# A minibinder for a histidine kinase/HSP90-like ATPase domain

The target was a histidine kinase/HSP90-like ATPase domain-containing protein from Micromonosporaceae.

Target sequence: MPELQTSPPPPEAEELHVWVLDDGTQLRQLRAALHEALTGHPLLAGDSVGDVLERMILVATELATNGIVHGRPPTEVRLLRGRDCFVLDVADHDLRTVPELADTRPTHAGGRGLQLARSFSLEVGWYATSTTKHIWATFPLHSG

Starting binder sequence: SLEEKKEFKFLKKYSELDSDFLDSKFSNPDPDLTNEELKDYFLKEFDEIAKEVGISEDLYKEYRKDFIDFLDKVLNN

Modelled complex:
């Protein structure tokens, strides 16, 4: 099966928000918090704002669900602002597994979140620290 | 494309359904429901969403298998 290519660290970016999830009961709150954070951001505009916002919420939620169900808690979701993009960085504490791209089909068994990130974001990568494994995805500041 | 828009619409609802299931199992469990009854309820909700949105039969079959695997993983841990 093809692996998601490991890449250098995500684009340099300023952390805007961090959410820490201990379990799946916090996913609804995460959606609401992301919606609030993104709708208040001055660089997003119009209908293109809505499309980017919906893509970011979907990708963040699916990556967080993967971390909760298949990874090791806590799951940490970071929203960051780079020079030309937003960055979502989703981490968990499972250092034993490398992110795997499902072959040609989405799977909940660890592939769906990555596949959705590849489908709905500009760029996707992963990295590990001594304690955490991160999947990151970038999104345009507006669609058009 | 229309198919991509349908798939995206479905995926948003599916993602919410995952969250609703986790809430039902862990945040606000009904002590009178068995795991099998909870699974059957959410499979029915999944089928209703797929029918409402009108995703292709191939996508429906693939995502339904994925959802069953998710439910089983959570309920059998």
């Amino acid at each position: 099966m093809p692996e998601l290519q490991t890449s250098p660290p995500p684009p340099e970016a300023e952390e805007l928000h961090v959410w820490v999830l201990d379990d799946g009961t916090q996913l609804r709150q995460l959606r609401a918090a992301l919606h609030e954070a993104l709708t208040g951001h001055p660089l997003l505009a119009g209908d293109s704002v809505g499309d980017v916002l919906e893509r970011m919420i979907l990708v963040a939620t699916e990556l967080a669900t993967n971390g909760i169900v298949h990874g090791r808690p806590p799951t940490e979701v970071r929203l960051l602002r780079g020079r030309d993009c937003f960055v979502l960085d989703v981490a968990d504490h499972d250092l034993r597994t490398v992110p795997e791209l499902a072959d040609t089909r989405p799977t909940h068994a660890g592939g769906r979140g990555l596949q959705l990130a590849r489908s709905f974001s500009l760029e996707v990568g992963w990295y590990a620290t001594s304690t955490t494994k991160h999947i990151w995805a970038t999104f345009p500041l507006h669609s058009g | 494309s229309l198919e991509e828009k349908k798939e995206f619409k479905f995926l948003k609802k599916y993602s919410e359904l995952d969250s609703d299931f986790l809430d039902s199992k862990f945040s606000n469990p009904d002590p009178d429901l068995t795991n099998e009854e909870l699974k059957d309820y959410f499979l029915k909700e999944f089928d209703e969403i797929a029918k409402e949105v009108g995703i292709s039969e191939d996508l429906y079959k693939e995502y339904r298998k994925d959802f069953i695997d998710f439910l089983d993983k959570v309920l059998n841990n």

None of these binders was made or assayed; all structures and binding effects are predictions.

## Glycine in place of Leu22, tyrosine in place of Lys73

In the starting binder, the first parent sequence, Leu22 of helix 1 rested on target Gly24, and Lys73 of helix 3 on target Val69 and His70. With glycine and tyrosine there, the binder was predicted to bind far worse. The mutant could not be placed reliably and was dropped. Glycine may have cost both packing and helix stability.

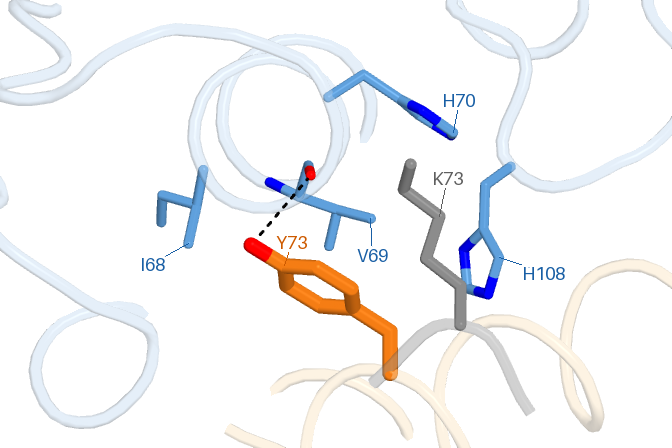
Tyrosine (orange) in place of Lys73 (gray), with target Val69, His70 and His108 (blue). Throughout, dashed lines are the polar contacts of just the one model drawn; the text counts only contacts that most of the models share.

## Glycine in place of Lys12, arginine in place of Glu62

Binder Lys12 in helix 1 formed a salt bridge with target Glu54, and binder Glu62 in helix 3 touched target Arg105. The mutant's modelled complex was less tight, and the parent sequence stayed. Gly12 only grazed target Arg31 and Leu58, Arg62 found no steady partner, and binder Asp66 lost contacts with target Thr107 and His108. The missing salt bridge was a plausible cause.

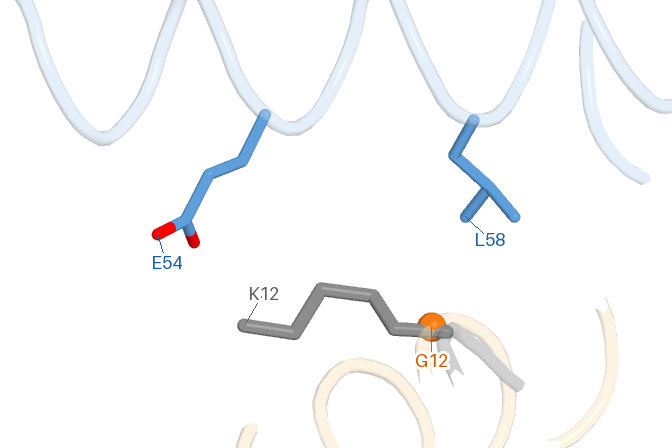
Glycine in place of Lys12, with target Glu54 and Leu58.

## Serine in place of Asp23, arginine in place of Glu62

The same arginine came with serine at binder Asp23, a helix 1 partner of target Arg28. Modelled with the target, this mutant seemed no different as a binder and was not kept. Ser23 just brushed target Gly24 and Thr25, so that salt bridge looked dispensable. Tolerance of arginine here pointed to Gly12 as the previous mutant's problem.

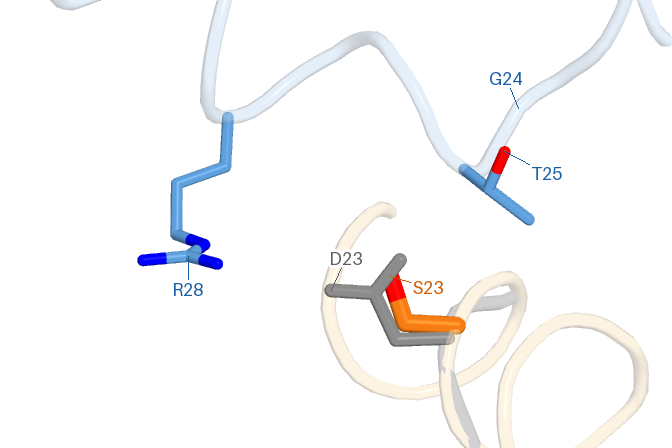
Serine in place of binder Asp23, with target Gly24, Thr25 and Arg28.

## Methionine in place of Ser19, glutamine in place of Leu22

On helix 1, binder Ser19 hydrogen-bonded to target Arg31, and Leu22 lay against target Gly24. Under these changes, predicted affinity moved downward, and both were discarded. Met19 reached target Leu27, Arg28, Arg31 and Thr61, but Gln22 made only glancing contacts. The binder shifted and its Ser15 lost hydrogen bonds to target Arg31, perhaps because methionine needed more room.

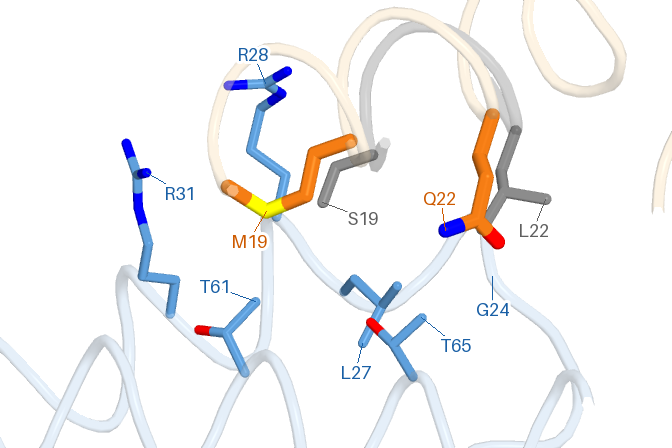
Methionine and glutamine in place of Ser19 and Leu22, with target Gly24, Leu27 and Arg31.

## Tyrosine in place of Asp18, glycine in place of Asp66

Binder Asp18 (helix 1) and Asp66 (helix 3) both engaged target His108 and Arg112, with Asp18 also near the like charge of target Glu62. Swapped into the parent sequence, the changes severely impaired predicted binding and were dropped. No dependable pose emerged, possibly because both salt bridges to target Arg112 went at once or glycine loosened helix 3.

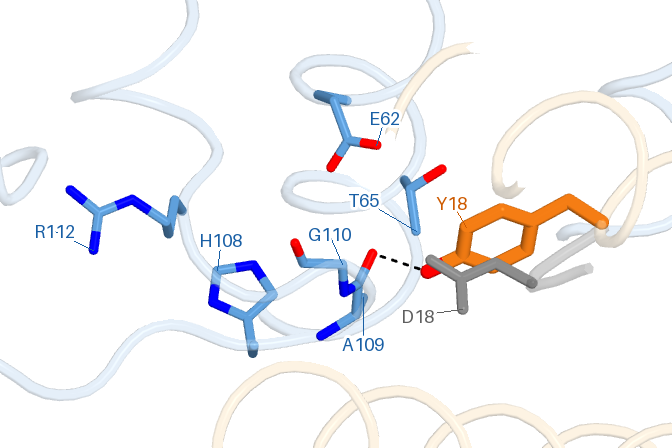
Tyrosine in place of Asp18, with target Glu62, His108 and Arg112.

## Glycine in place of Phe8, glutamine in place of Glu62

Binder Phe8 in helix 1 nestled among target Glu54, Arg55, Leu58 and Phe120, while binder Glu62 touched target Arg105. With both replaced, the binder was expected to bind far worse, and the parent sequence remained. The mutant's placement was uncertain. Since position 62 had tolerated arginine, losing the aromatic ring was the likelier cause.

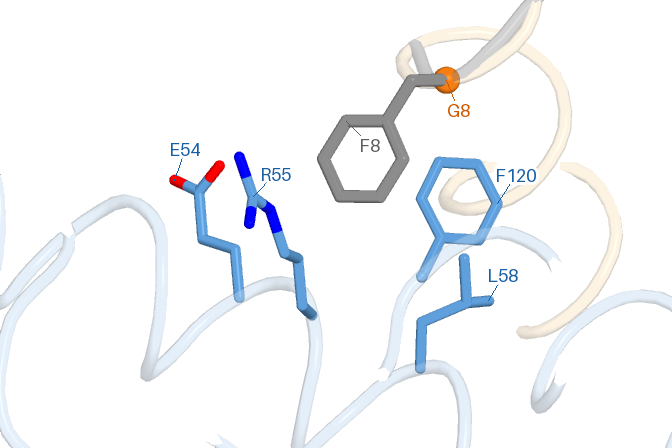
Glycine in place of Phe8, overlaid on the parent's pose, with target Leu58 and Phe120.

## Lysine in place of Leu22, isoleucine in place of Tyr63

Binder Leu22 contacted target Gly24, and Tyr63 in helix 3 leaned on target Pro106. The mutant's computed complex was far less tight than the parent's, and neither change was kept. With no trustworthy pose, the cause was unclear: a charge at a nonpolar contact or the loss of a ring could each have mattered.

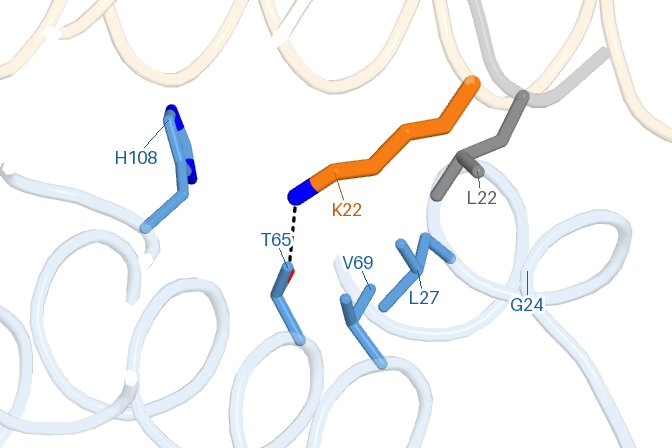
Lysine in place of Leu22, with target Gly24, Leu27 and Val69.

## Aspartate in place of Ser19, lysine in place of Asp66

Binder Ser19 hydrogen-bonded to target Arg31, and Asp66 paired with target Arg112. Modelled with the target, this mutant seemed a far weaker binder and was set aside. It had no well-defined pose. Lysine would have put a positive charge beside target Arg112, so repulsion may have contributed.

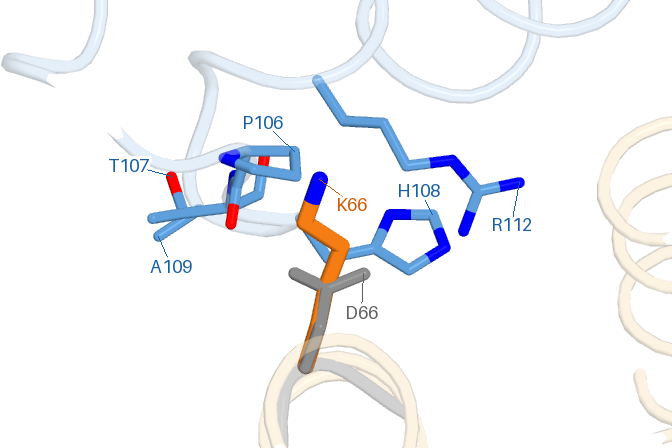
Lysine in place of Asp66, overlaid on the parent's pose, with target His108 and Arg112.

## Arginine in place of Phe8, glutamate in place of Asp66

Arginine replaced the binder ring covering target Leu58 and Phe120, and glutamate lengthened the acid facing target Arg112. Under these changes, predicted affinity fell steeply, and the parent sequence stayed. The binder could not be positioned with confidence. Arginine probably suited the hydrophobic patch poorly, though the longer acid may also have hurt.

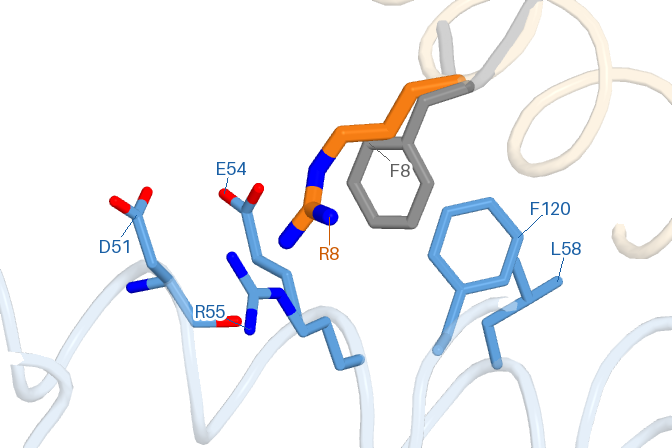
Arginine in place of Phe8, overlaid on the parent's pose, with target Arg55, Leu58 and Phe120.

## Glutamate in place of Asp23, tryptophan in place of Tyr63

Binder Asp23 paired with target Arg28, and Tyr63 lay on target Pro106. Swapped in together, the changes boosted predicted binding, and the mutant became the parent sequence. Glu23 kept the salt bridge, while Trp63 settled against target Arg112 and Leu116. Binder Ser15 lost a hydrogen bond to target Arg31, and binder Asp66 one to target His108. The larger ring's packing plausibly outweighed these losses, although neither change was tried alone.

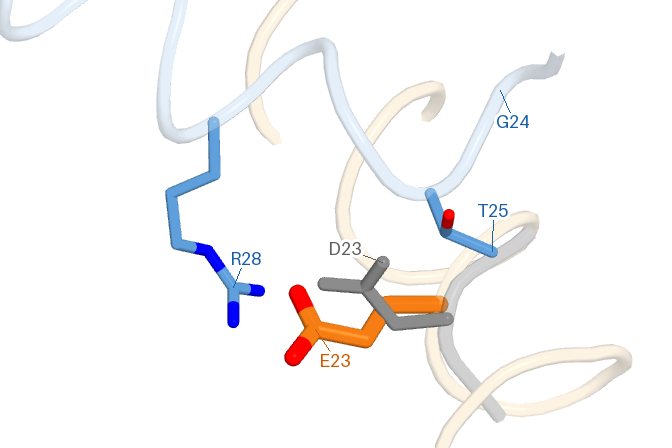
Glutamate in place of binder Asp23, with target Gly24, Thr25 and Arg28.

## Threonine in place of Phe26, tryptophan in place of Asp66

Binder Phe26 in helix 1 grazed target Thr25, and Asp66 now only brushed target Arg112. With both replaced, the binder was predicted to bind far worse, and the changes were dropped. No reliable pose was found, and such light contacts did not explain so large a loss.

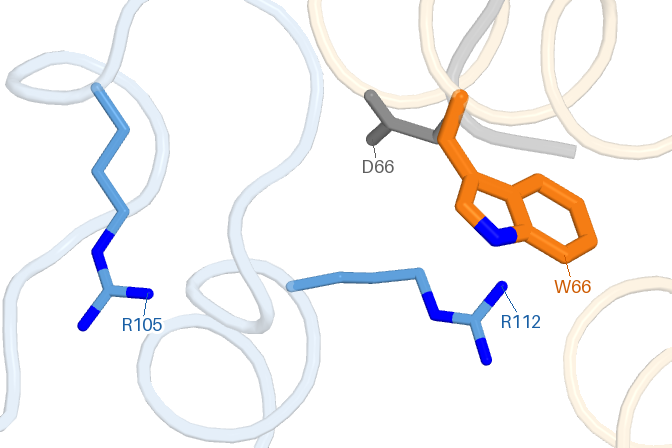
Tryptophan in place of Asp66, with target Arg105 and Arg112.

## Lysines in place of Asp18 and Phe26

Binder Asp18 paired with target Arg112 but sat near target Glu62, while Phe26 skimmed target Thr25. The mutant's modelled complex was far tighter, and it became the parent sequence. Lys18 formed a salt bridge with target Glu62, and Lys26 formed another with target Asp23 while resting on Thr25. Binder Leu22 also reached target Val69. Turning repulsion into attraction and adding a second ion pair probably both helped.

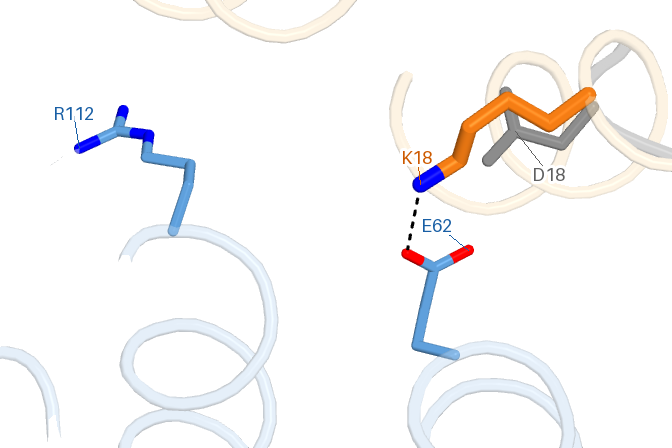
Lysine in place of Asp18, with target Glu62 and Arg112.

## Asparagine in place of Lys18, glycine in place of Glu62

Binder Lys18 bridged to target Glu62, whereas the binder's own Glu62 hardly reached target Arg112. In the model, this mutant seemed a weaker binder and was not kept. Asn18 only grazed target Glu62, and Gly62 remained marginal. This supported a role for the positive charge, though glycine may also have destabilized helix 3.

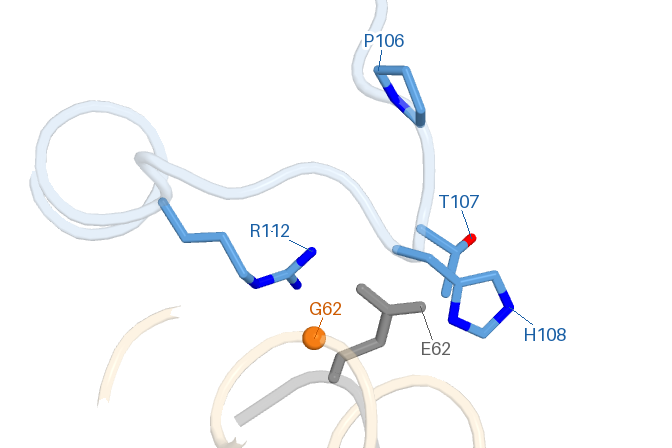
Glycine in place of binder Glu62, with target Thr107 and Arg112.

## Lysine in place of Glu4, methionine in place of Phe70

Binder Glu4, early in helix 1, had no steady partner, and Phe70 in helix 3 covered target Val69. Under these changes, predicted affinity hardly moved, so the parent sequence stayed. Lys4 touched target Phe120 and hydrogen-bonded to the backbone of Ser119, without evident net benefit. Met70 still met target Val69, suggesting that another hydrophobic side chain could serve.

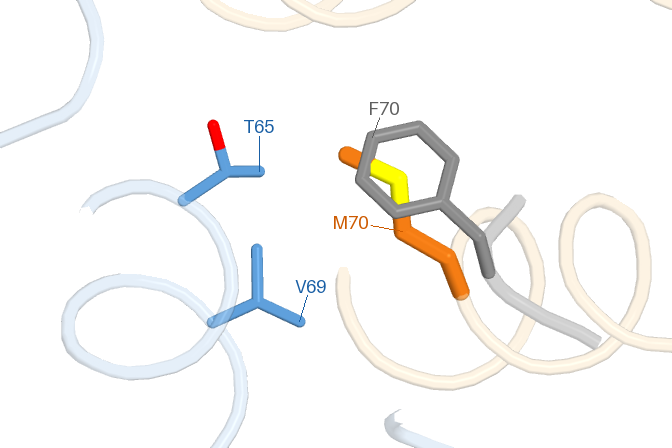
Methionine in place of Phe70, with target Thr65 and Val69.

## Threonine in place of Ser56, glutamate in place of Lys65

Binder Ser56 lay in a loop without lasting target contact, and Lys65 in helix 3 skimmed target Thr107. Swapped into the parent sequence, the changes left predicted binding about the same and were not retained. Neither new residue engaged the target steadily, which probably explained why even a charge reversal mattered little.

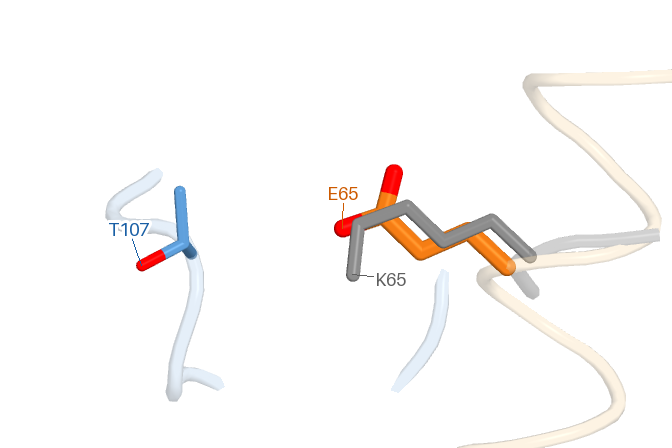
Glutamate in place of Lys65, with target Thr107.

## Glutamate in place of Lys65, isoleucine in place of Lys73

The same glutamate came with isoleucine at binder Lys73, which lay across target Val69 and His70. With these changes, the binder was expected to bind about equally well, and the parent sequence remained. Ile73 kept the contact with target Val69, suggesting that nonpolar packing mattered more there than charge.

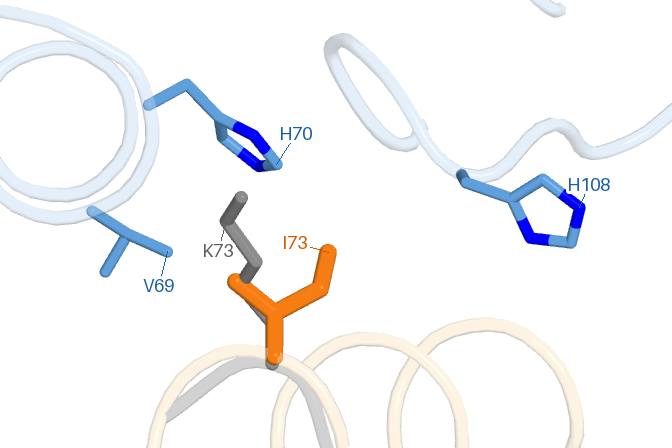
Isoleucine in place of Lys73, with target Val69, His70 and His108.

## Tyrosine in place of Ser19, tryptophan in place of Leu22

Binder Ser19 touched target Leu27 and hydrogen-bonded to Arg31, while binder Leu22 met target Gly24 and Val69. The mutant's computed complex was less tight, and it was discarded. Tyr19 hydrogen-bonded to target Thr61 and Trp22 added target Leu27 and Ile68, but binder Val74 left target Val69. Despite their wider contacts, the rings may have crowded the interface.

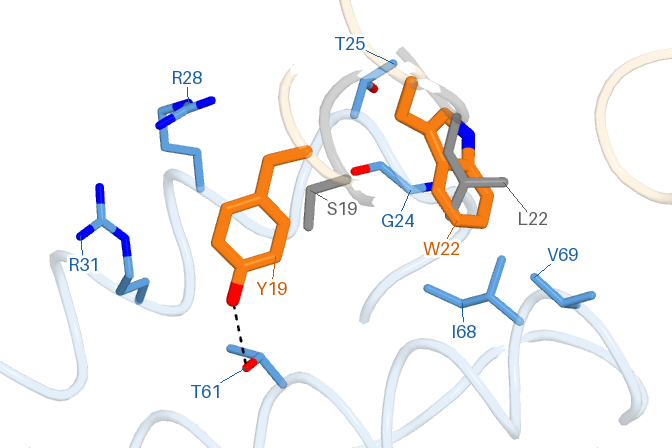
Tyrosine and tryptophan in place of Ser19 and Leu22, with target Arg31, Thr61 and Val69.

## Phenylalanine in place of Asp66, tryptophan in place of Phe70

Binder Asp66 rested against target Arg112, and Phe70 against target Val69. Modelled with the target, this mutant seemed a far weaker binder and was dropped. The new rings kept those partners and Phe66 added target Ala109, but binder Leu11 lost target Leu58, and binder Lys73 lost target Val69. Extra bulk on helix 3 may have disturbed the seating of both helices.

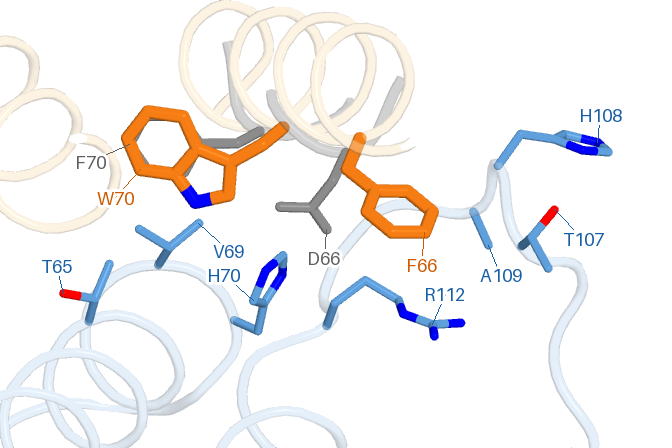
Phenylalanine and tryptophan in place of Asp66 and Phe70, with target Val69, Ala109 and Arg112.

## Isoleucine in place of Leu11, aspartate in place of Glu16

On helix 1, binder Leu11 fitted against target Leu58, Leu116 and Phe120, and Glu16 brushed target Arg31. Swapped into the parent sequence, the changes impaired predicted binding and were not kept. Ile11 retained the same partners and Asp16 gained a salt bridge with target Arg31, so contacts did not explain the loss. Both new residues generally favor helices less, which might have contributed.

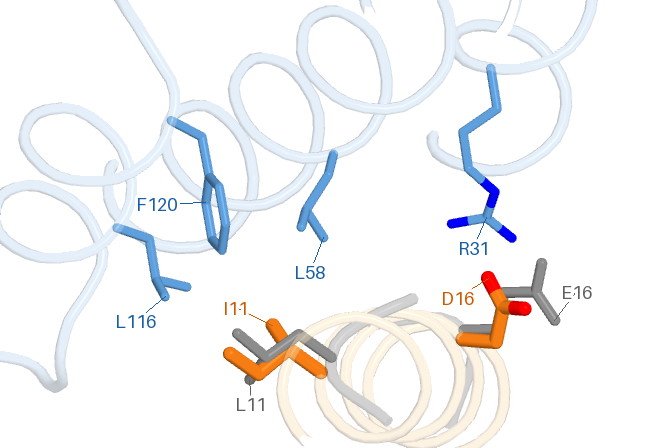
Isoleucine and aspartate in place of Leu11 and Glu16, with target Arg31, Leu58 and Phe120.

## The final design and what the target wants

The best design carried lysines in place of Asp18 and Phe26, glutamate in place of Asp23 and tryptophan in place of Tyr63. It was predicted to bind far better than the starting binder, with a confidently modelled interface.

Final binder sequence: SLEEKKEFKFLKKYSELKSDFLESKKSNPDPDLTNEELKDYFLKEFDEIAKEVGISEDLYKEWRKDFIDFLDKVLNN

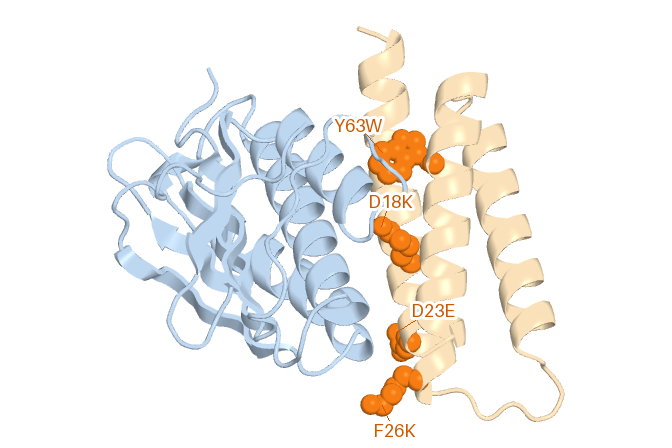
The final complex, with the target pale blue, the binder pale orange and changed side chains as orange spheres.

Because changes came in pairs, preferences at single positions are inferences. The predictions favored hydrophobic cover for two patches. Binder Phe8, Leu11 and Trp63 together covered target Leu58, Leu116 and Phe120, while binder Leu22, Phe70, Lys73 and Val74 gathered around target Val69. Methionine at 70 and isoleucine at 73 appeared acceptable.

They also favored complementary charges along helix 1: binder lysines at 12, 18 and 26 facing target Glu54, Glu62 and Asp23, respectively. Binder Asp20, never varied, paired with target Arg28.

The predictions argued against losing the ring of binder Phe8, enlarging Ser19, replacing Leu22 or putting glycine in the interface helices. Every mutant that replaced binder Asp66 was predicted to bind far worse, even with glutamate, so a short acid beside target Arg112 looked the safest choice. Additional contacts alone were a poor guide to predicted affinity.